The target is a PEP-CTERM sorting domain-containing protein from Cyanobacteriota.

Target sequence: MKLTTSLGLGSLAATTTLLLVGMPAYSASLSLVPSGTQLDSDAIFDRSTNIGDVIDFTFRLNTDGLTANLTNLVFSVARDPAELPLIGLDNSSSQAVFPNLNIFTIDLSNPRSEVRGATLSGSGVAPNTTIDLFTTSYRVGSALSDDGLSDLRIIEILTATDANGNDVRSAFQVDNSGVDVQQPIPEPSLVMGLSVLGIGLLVNKGKKKNSQIV

Starting minibinder sequence: GKIEEIERKIKILQDLAKALHYILENYNLSQETHKAVFNAKLAADIAIDALRQELIEEKERQAQ

Here is the predicted structure of the unmutated complex.
Amino acid sequence: MKLTTSLGLGSLAATTTLLLVGMPAYSASLSLVPSGTQLDSDAIFDRSTNIGDVIDFTFRLNTDGLTANLTNLVFSVARDPAELPLIGLDNSSSQAVFPNLNIFTIDLSNPRSEVRGATLSGSGVAPNTTIDLFTTSYRVGSALSDDGLSDLRIIEILTATDANGNDVRSAFQVDNSGVDVQQPIPEPSLVMGLSVLGIGLLVNKGKKKNSQIV
Amino acid sequence: GKIEEIERKIKILQDLAKALHYILENYNLSQETHKAVFNAKLAADIAIDALRQELIEEKERQAQ
Repeated sequence: MKLTTSLGLGSLAATTTLLLVGMPAYSASLSLVPSGTQLDSDAIFDRSTNIGDVIDFTFRLNTDGLTANLTNLVFSVARDPAELPLIGLDNSSSQAVFPNLNIFTIDLSNPRSEVRGATLSGSGVAPNTTIDLFTTSYRVGSALSDDGLSDLRIIEILTATDANGNDVRSAFQVDNSGVDVQQPIPEPSLVMGLSVLGIGLLVNKGKKKNSQIV
Repeated sequence: GKIEEIERKIKILQDLAKALHYILENYNLSQETHKAVFNAKLAADIAIDALRQELIEEKERQAQ
């Protein structure tokens, strides 16, 4: 877990350690990237948004260290559909190499944490490549705070097969830290505004704080 | 009542989404047909989520 509301030595040290040690052959990875584009390797954040806002998350694949095209990928995702009802999915960025996208149900027994999977297949992604698999869009729904936390999270890779037929799941680091969507802040204050900046990510901060509460 | 009607609509769409998923997984489709079936399933999934929001709102309304 690398929540870095403290920007000091903690975040730098954690980043340096993982990057330098993790280069024993460059690890492949699968991660969530929020809209507003944080290009950091770590897209974990808590996000304060207004009910009714539209937010996007991109599933990003990196194939560093693979030796052949990744031609088949299956992974699972947990989502709270009450807080993040799906309103769209755009896979145009990966369709040339993964034309066969399918989303399927794994476990709907918990209505606050539905588990679904994604299957992608095709000619595949070349080694040492970063590609965005698809972007999902959500309209922030009414939040009932409970003991559940992660509103959207990659759970695990179920299948990863390269063009030679090899199982390459062990080459991947999956960033399954997830994202929490927080309730709107009813009355902005200087202290709460600074806290949102420390937790949230950049691009939408003014809009989130500004207007939509009332 | 209204809650049961929304739940019935969700169930119908869930059954449709399962059938479309089965088609995507088990039939050899052309690229064009695959896209059409995938988009139909995506539309069903979006509609299910919208109905789940309606269901939450209706349950809250009836509890008051």

All structures and binding outcomes here are computed, and none is measured.

Step 1 makes three mutations in the starting binder, the first template: Leu24 to Gln, His34 to Arg and Asp49 to Lys. Leu24 rests on target Asn102, His34 hydrogen-bonds to the backbone of target Leu101, and Asp49 forms a salt bridge with target Arg79. Relative to the template, the predicted interaction is far weaker. No reliable pose emerges. Placing a positive lysine beside Arg79 is one plausible cause.

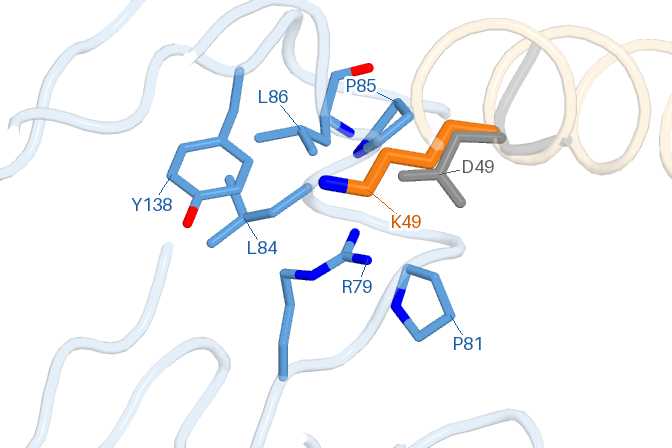
Asp49 to Lys, overlaid on the template's pose near target Arg79 and Leu86, with the old side chain gray, the new one orange and the target blue. Each close-up shows one of several predicted models, with close polar atoms joined by dashes; the text goes by what most predictions agree on, which may be fewer bonds.

Step 2 changes Leu24 to Lys, Arg52 to Gln and Ile56 to Leu. The original residues contact target Asn102, Glu114 and Ala82, respectively. Predicted binding worsens sharply. The binder's placement becomes uncertain, and losing the salt bridge from Arg52 to Glu114 may contribute.

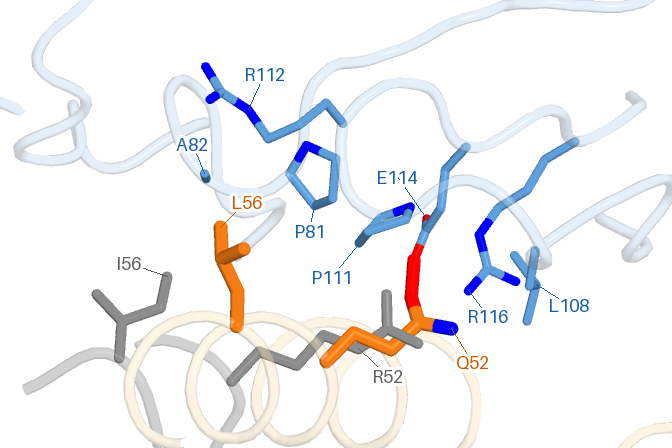
Arg52 to Gln and Ile56 to Leu, with target Ala82, Glu114 and Arg116.

Step 3 changes only Leu42, which lies against target Leu89, to Phe. With this mutation included, the binder is expected to underperform the template. There is no dependable pose to inspect, but a rigid ring may fit poorly in the leucine's space.

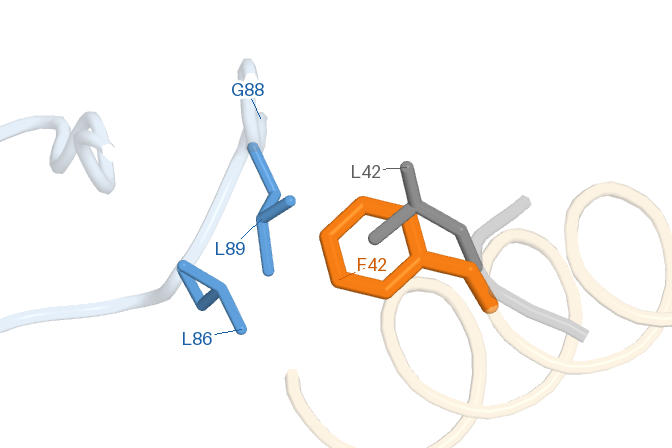
Leu42 to Phe, with target Leu86, Gly88 and Leu89.

Step 4 takes Phe38 to Val. The ring nestles among target Leu89, Leu101, Asn102 and Ile103. Introduce valine and the result is a predicted decline in binding. Its contacts cannot be assigned, though it is probably too short to span this patch.

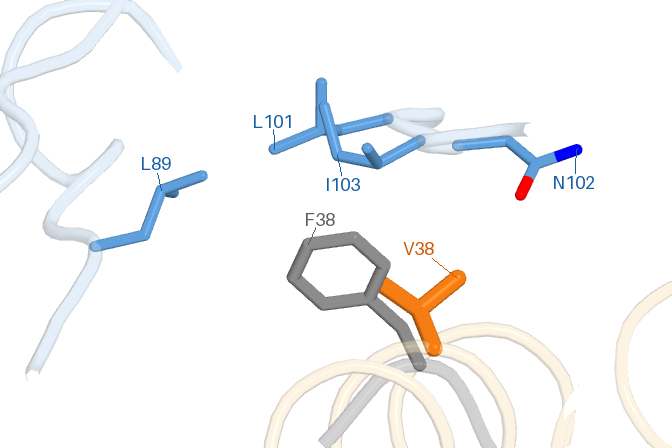
Phe38 to Val, with target Leu89, Leu101 and Ile103.

Step 5 combines Glu25 to Met, Gln31 to Thr and Ile46 to Leu. Glu25 hydrogen-bonds to target Asn102, Gln31 grazes target Pro99, and Ile46 sits on target Leu86 and Ile87. The mutations render the modelled binder less potent at binding. The pose is unresolved, so a lost hydrogen bond and altered packing both remain possible causes.

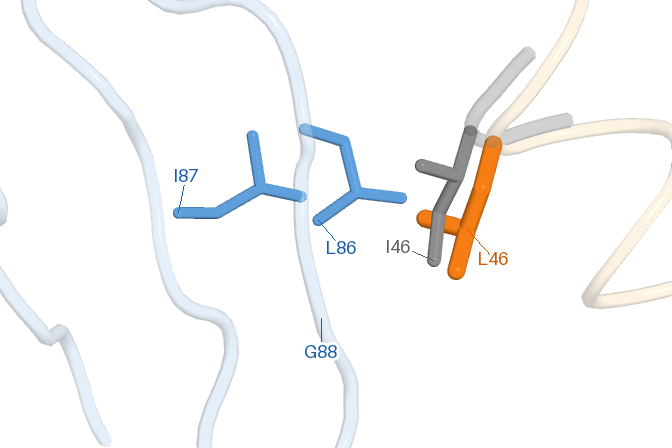
Ile46 to Leu, with target Leu86, Ile87 and Gly88.

Step 6 changes Phe38 to Asn, again replacing the ring that covers target Leu89 and Leu101 through Ile103. Compared with the template, the computed interaction is weaker. No clear binding mode appears. Since both nonpolar valine and polar asparagine fall short, the ring's broad surface seems to matter.

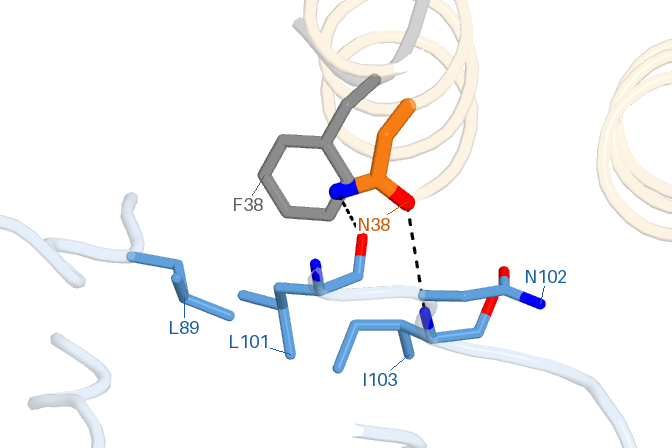
Phe38 to Asn, with target Leu89, Leu101 and Ile103.

Step 7 changes Ala43 to Ser, at a position in the binder's second helix with no persistent target contact. Predicted binding improves, and this variant becomes the template. Serine makes no lasting contact either, so the contacts leave the gain unexplained.

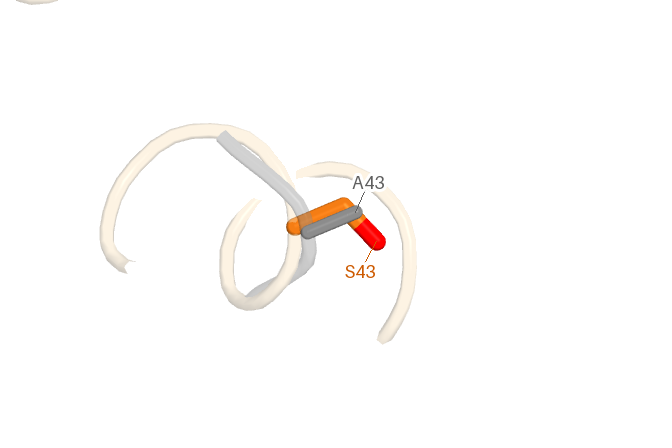
Ala43 to Ser, with no target residue close enough to draw.

Step 8 brings in Lys41 to Arg, Leu42 to Thr and Ile46 to Phe. Lys41 hydrogen-bonds to the backbone of target Ile103, while the other two cover target Leu86, Ile87 and Leu89. As long as it carries this set, the binder is predicted to fall far behind the template. It finds no convincing pose, perhaps because two neighboring hydrophobic contacts are reshaped at once.

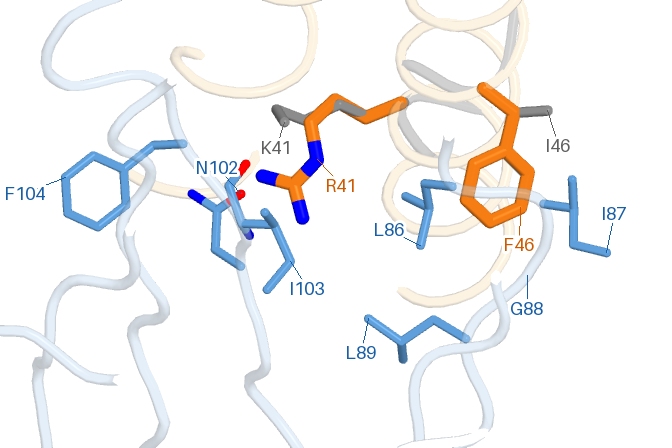
Ile46 to Phe and Lys41 to Arg, overlaid on the template's pose near target Leu86, Ile87 and Ile103.

Step 9 changes His34 to Phe, Asp49 to Asn and Glu60 to Val. His34 touches target Asn100 and bonds to the Leu101 backbone, Asp49 pairs with target Arg79, and Glu60 has no regular partner. Make these swaps and computed binding drops steeply. The new contacts are unknown, but phenylalanine's ring cannot replace histidine's hydrogen bond, and neutral asparagine cannot form a salt bridge. Either loss could matter.

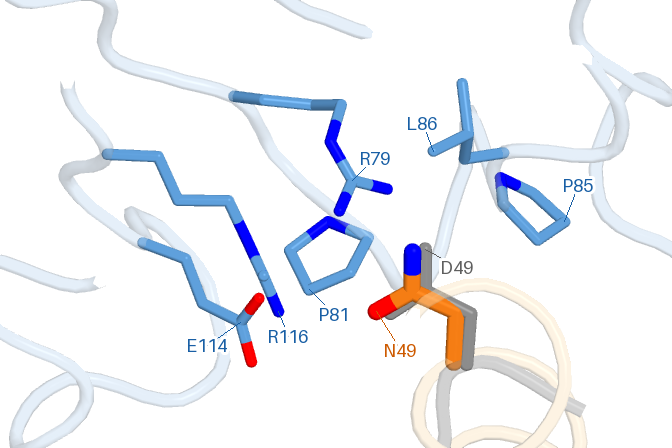
Asp49 to Asn, overlaid on the template's pose near target Arg79, Pro85 and Leu86.

Step 10 takes Leu42, the neighbor of target Leu89, to Tyr. This leaves the binder much less potent at binding in the prediction. Its position on the target is unsettled. Together with step 3, this suggests that the site is too tight for an aromatic ring, with the hydroxyl possibly adding a burial cost.

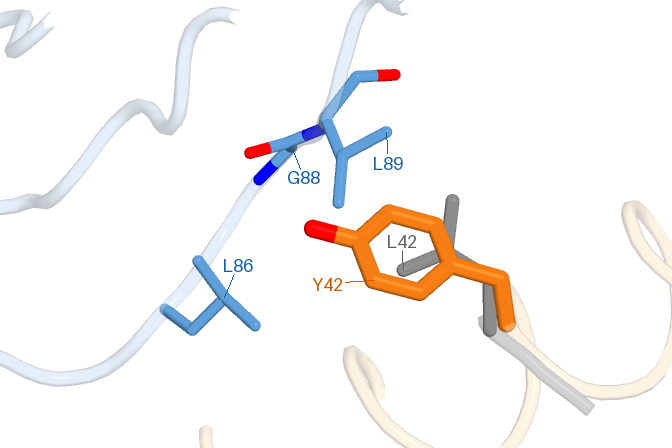
Leu42 to Tyr, with target Leu86, Gly88 and Leu89.

Step 11 changes His21 to Glu in the first helix. The histidine hydrogen-bonds to target Asn102 and leans on target Phe104. Relative to the template, the mutation makes the predicted interaction stronger, and it is carried forward alongside Ser43. Glu21 keeps the Phe104 contact and reaches target Thr105, hydrogen-bonding to both its backbone and its side chain. A carboxylate can accept bonds from an amide and a hydroxyl together, which likely outweighs losing the Asn102 bond and, elsewhere, the salt bridge between binder Asp45 and target Arg116.

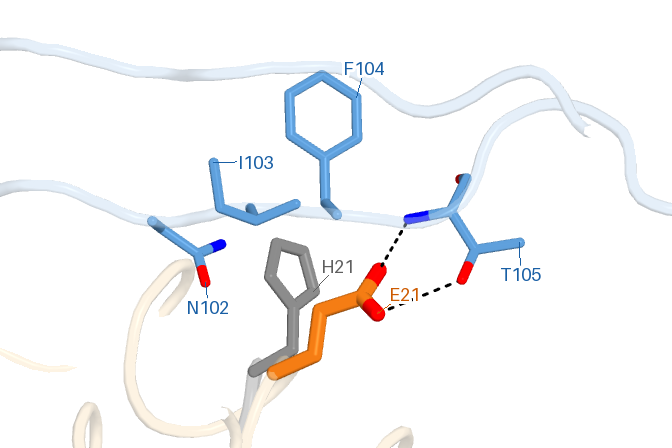
His21 to Glu, with target Asn102, Phe104 and Thr105.

Step 12 combines Glu25 to Asp, His34 to Arg and Ile46 to Met. Glu25 now only brushes target Asn102 and Phe104, His34 engages target Asn100 and Leu101, and Ile46 covers target Leu86 and Ile87. Modelled binding worsens. Asp25 hydrogen-bonds to Asn102 and Met46 keeps the same partners, but Arg34 merely skims the target. Its missing bond to the Leu101 backbone is the likeliest cost.

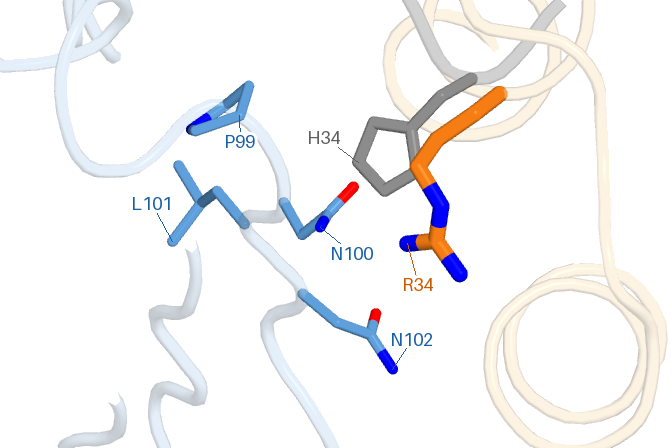
His34 to Arg, with target Asn100, Leu101 and Asn102.

Step 13 changes Leu24 to Lys, Lys35 to Arg and Phe38 to Leu. Leu24 meets target Asn102, Lys35 grazes target Gln95, and Phe38 spans target Leu89 and Leu101 through Ile103. With these included, the binder is expected to trail the template. Lys24 stays on Asn102 and bonds to the Leu101 backbone, while binder His34 loses its own bond there. Arg35 remains peripheral, and Leu38 retains only Leu101. That smaller footprint may outweigh new packing by binder Gln31 and His34.

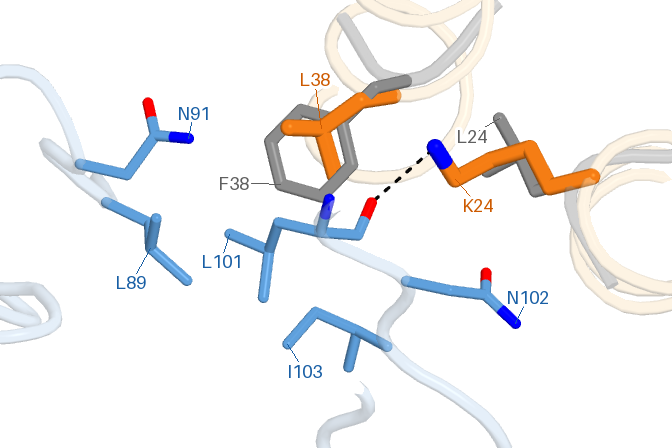
Phe38 to Leu and Leu24 to Lys, with target Leu89, Leu101 and Asn102.

Step 14 changes Lys41 to Leu, Asp45 to Ile and Glu60 to Lys. Lys41 bonds to the backbone of target Ile103, Asp45 now just brushes target Leu86, and Glu60 has no stable contact. Introduce all three and predicted binding improves, giving a new template. Leu41 hardly reaches Ile103, Ile45 lies against target Arg116, and Lys60 hydrogen-bonds to the backbone of target Ser142. Binder Glu57 also gains a bond to Ser142, although binder Asp49 comes near the like-charged target Glu114. Added packing and a hold on the Ser142 loop may both help, but no mutation can be credited alone.

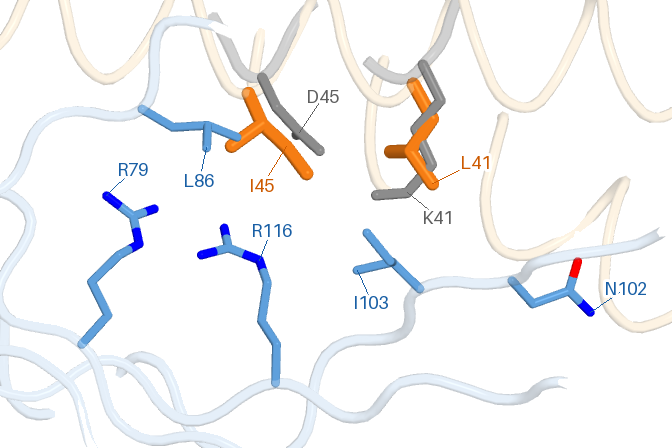
Asp45 to Ile and Lys41 to Leu, with target Leu86, Ile103 and Arg116.

Step 15 combines Leu24 to Thr, Phe38 to Tyr and Ile46 to Phe. On the target, the old residues cover Asn102, the patch around Leu89 and Leu101, and Leu86 with Ile87, respectively. The set renders the binder far less potent in computed binding. Thr24 scarcely meets Asn102 and Tyr38 keeps only Leu101. Phe46 adds target Gly88 and binder Gln53 bonds to the backbone of target Pro81, but these gains apparently cannot repay the lost packing.

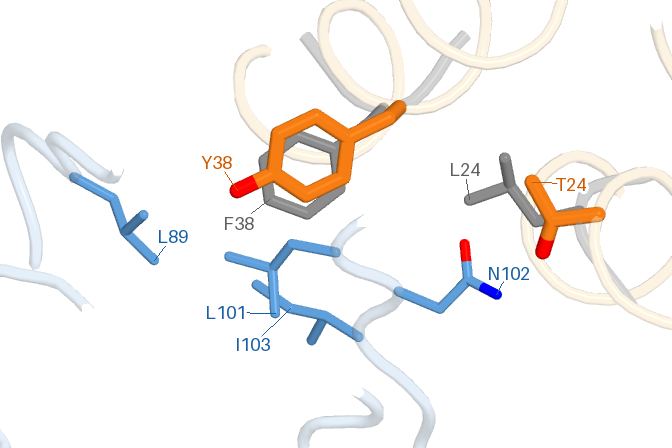
Phe38 to Tyr and Leu24 to Thr, with target Leu89, Leu101 and Asn102.

Step 16 changes Lys35 to Glu, Gln53 to Phe and Lys60 to His. Lys35 lightly touches target Gln95. Gln53 rests on target Pro85 and bonds to the backbones of target Ala82 and Ser142, the latter shared with Lys60. Against the template, the predicted interaction is weaker. Glu35 stays marginal, Phe53 lies on target Gly141, and His60 has no lasting contact. The lost backbone hydrogen bonds are a likely cause.

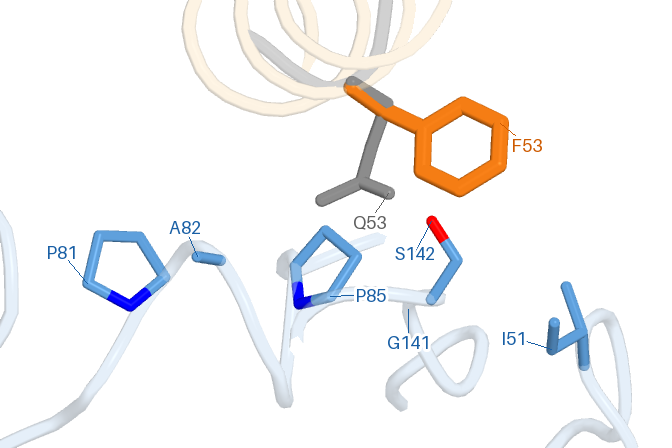
Gln53 to Phe, with target Ala82, Pro85, Gly141 and Ser142.

Step 17 brings in Leu24 to Tyr, Ile46 to Thr and Glu57 to Lys. Leu24 touches target Asn102, Ile46 sits on target Leu86 and Ile87, and Glu57 bonds to target Ser142. Predicted binding worsens greatly. No trustworthy pose remains. A small polar threonine facing hydrophobic residues is one of several possible liabilities.

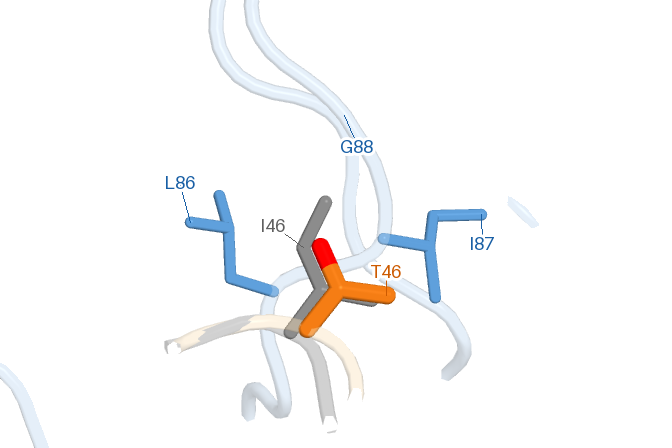
Ile46 to Thr, overlaid on the template's pose near target Leu86 and Ile87.

Step 18 changes Asn28 to Asp in the binder's loop, plus Arg52 to Ile and Ala63 to Ser in its second helix. Only Arg52 has a steady partner, target Glu114. With these mutations present, the binder is expected to underperform the template by a wide margin. Its placement is uncertain. As in step 2, losing the salt bridge is a plausible cause that is not tested alone.

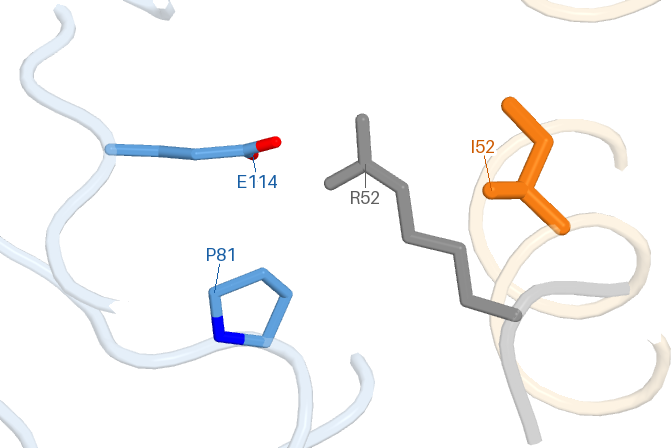
Arg52 to Ile, overlaid on the template's pose near target Pro81 and Glu114.

The best design is the template from step 14, predicted to bind far better than the start, with a confidently modelled interface. It carries His21 to Glu, Lys41 to Leu, Ala43 to Ser, Asp45 to Ile and Glu60 to Lys.

Final sequence: GKIEEIERKIKILQDLAKALEYILENYNLSQETHKAVFNALLSAIIAIDALRQELIEEKKRQAQ

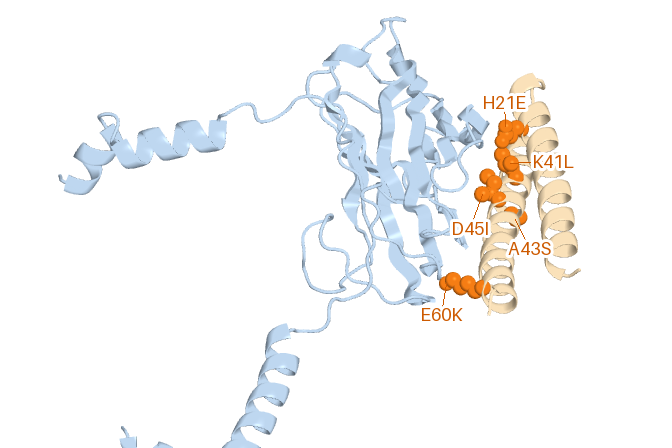
The whole final complex, with the target pale blue, the binder pale orange and side chains that differ from the start as orange spheres.

The predictions favor a closely fitted hydrophobic center: binder Phe38 across target Leu89 and Leu101 through Ile103, Leu42 on target Leu89, and Ile46 on target Leu86 and Ile87. Single mutations argue against small residues at 38 and aromatic ones at 42. Support for Ile46, and for Leu24 on target Asn102, comes only from combined changes.

Around this center, the predictions favor polar groups with specific partners. The clearest is binder Glu21, accepting hydrogen bonds from target Thr105. Combined mutations suggest keeping His34 on the target's Leu101 backbone, an acid at 49 for target Arg79, and a base at 52 for target Glu114. They also support Ile45 against target Arg116, and hydrogen bonds from Gln53, Glu57 and Lys60 to target Ser142. Ser43 is favored for no evident reason. Predicted binding falls in every variant that removes either of the two remaining salt bridges or replaces His34, so those changes are best avoided.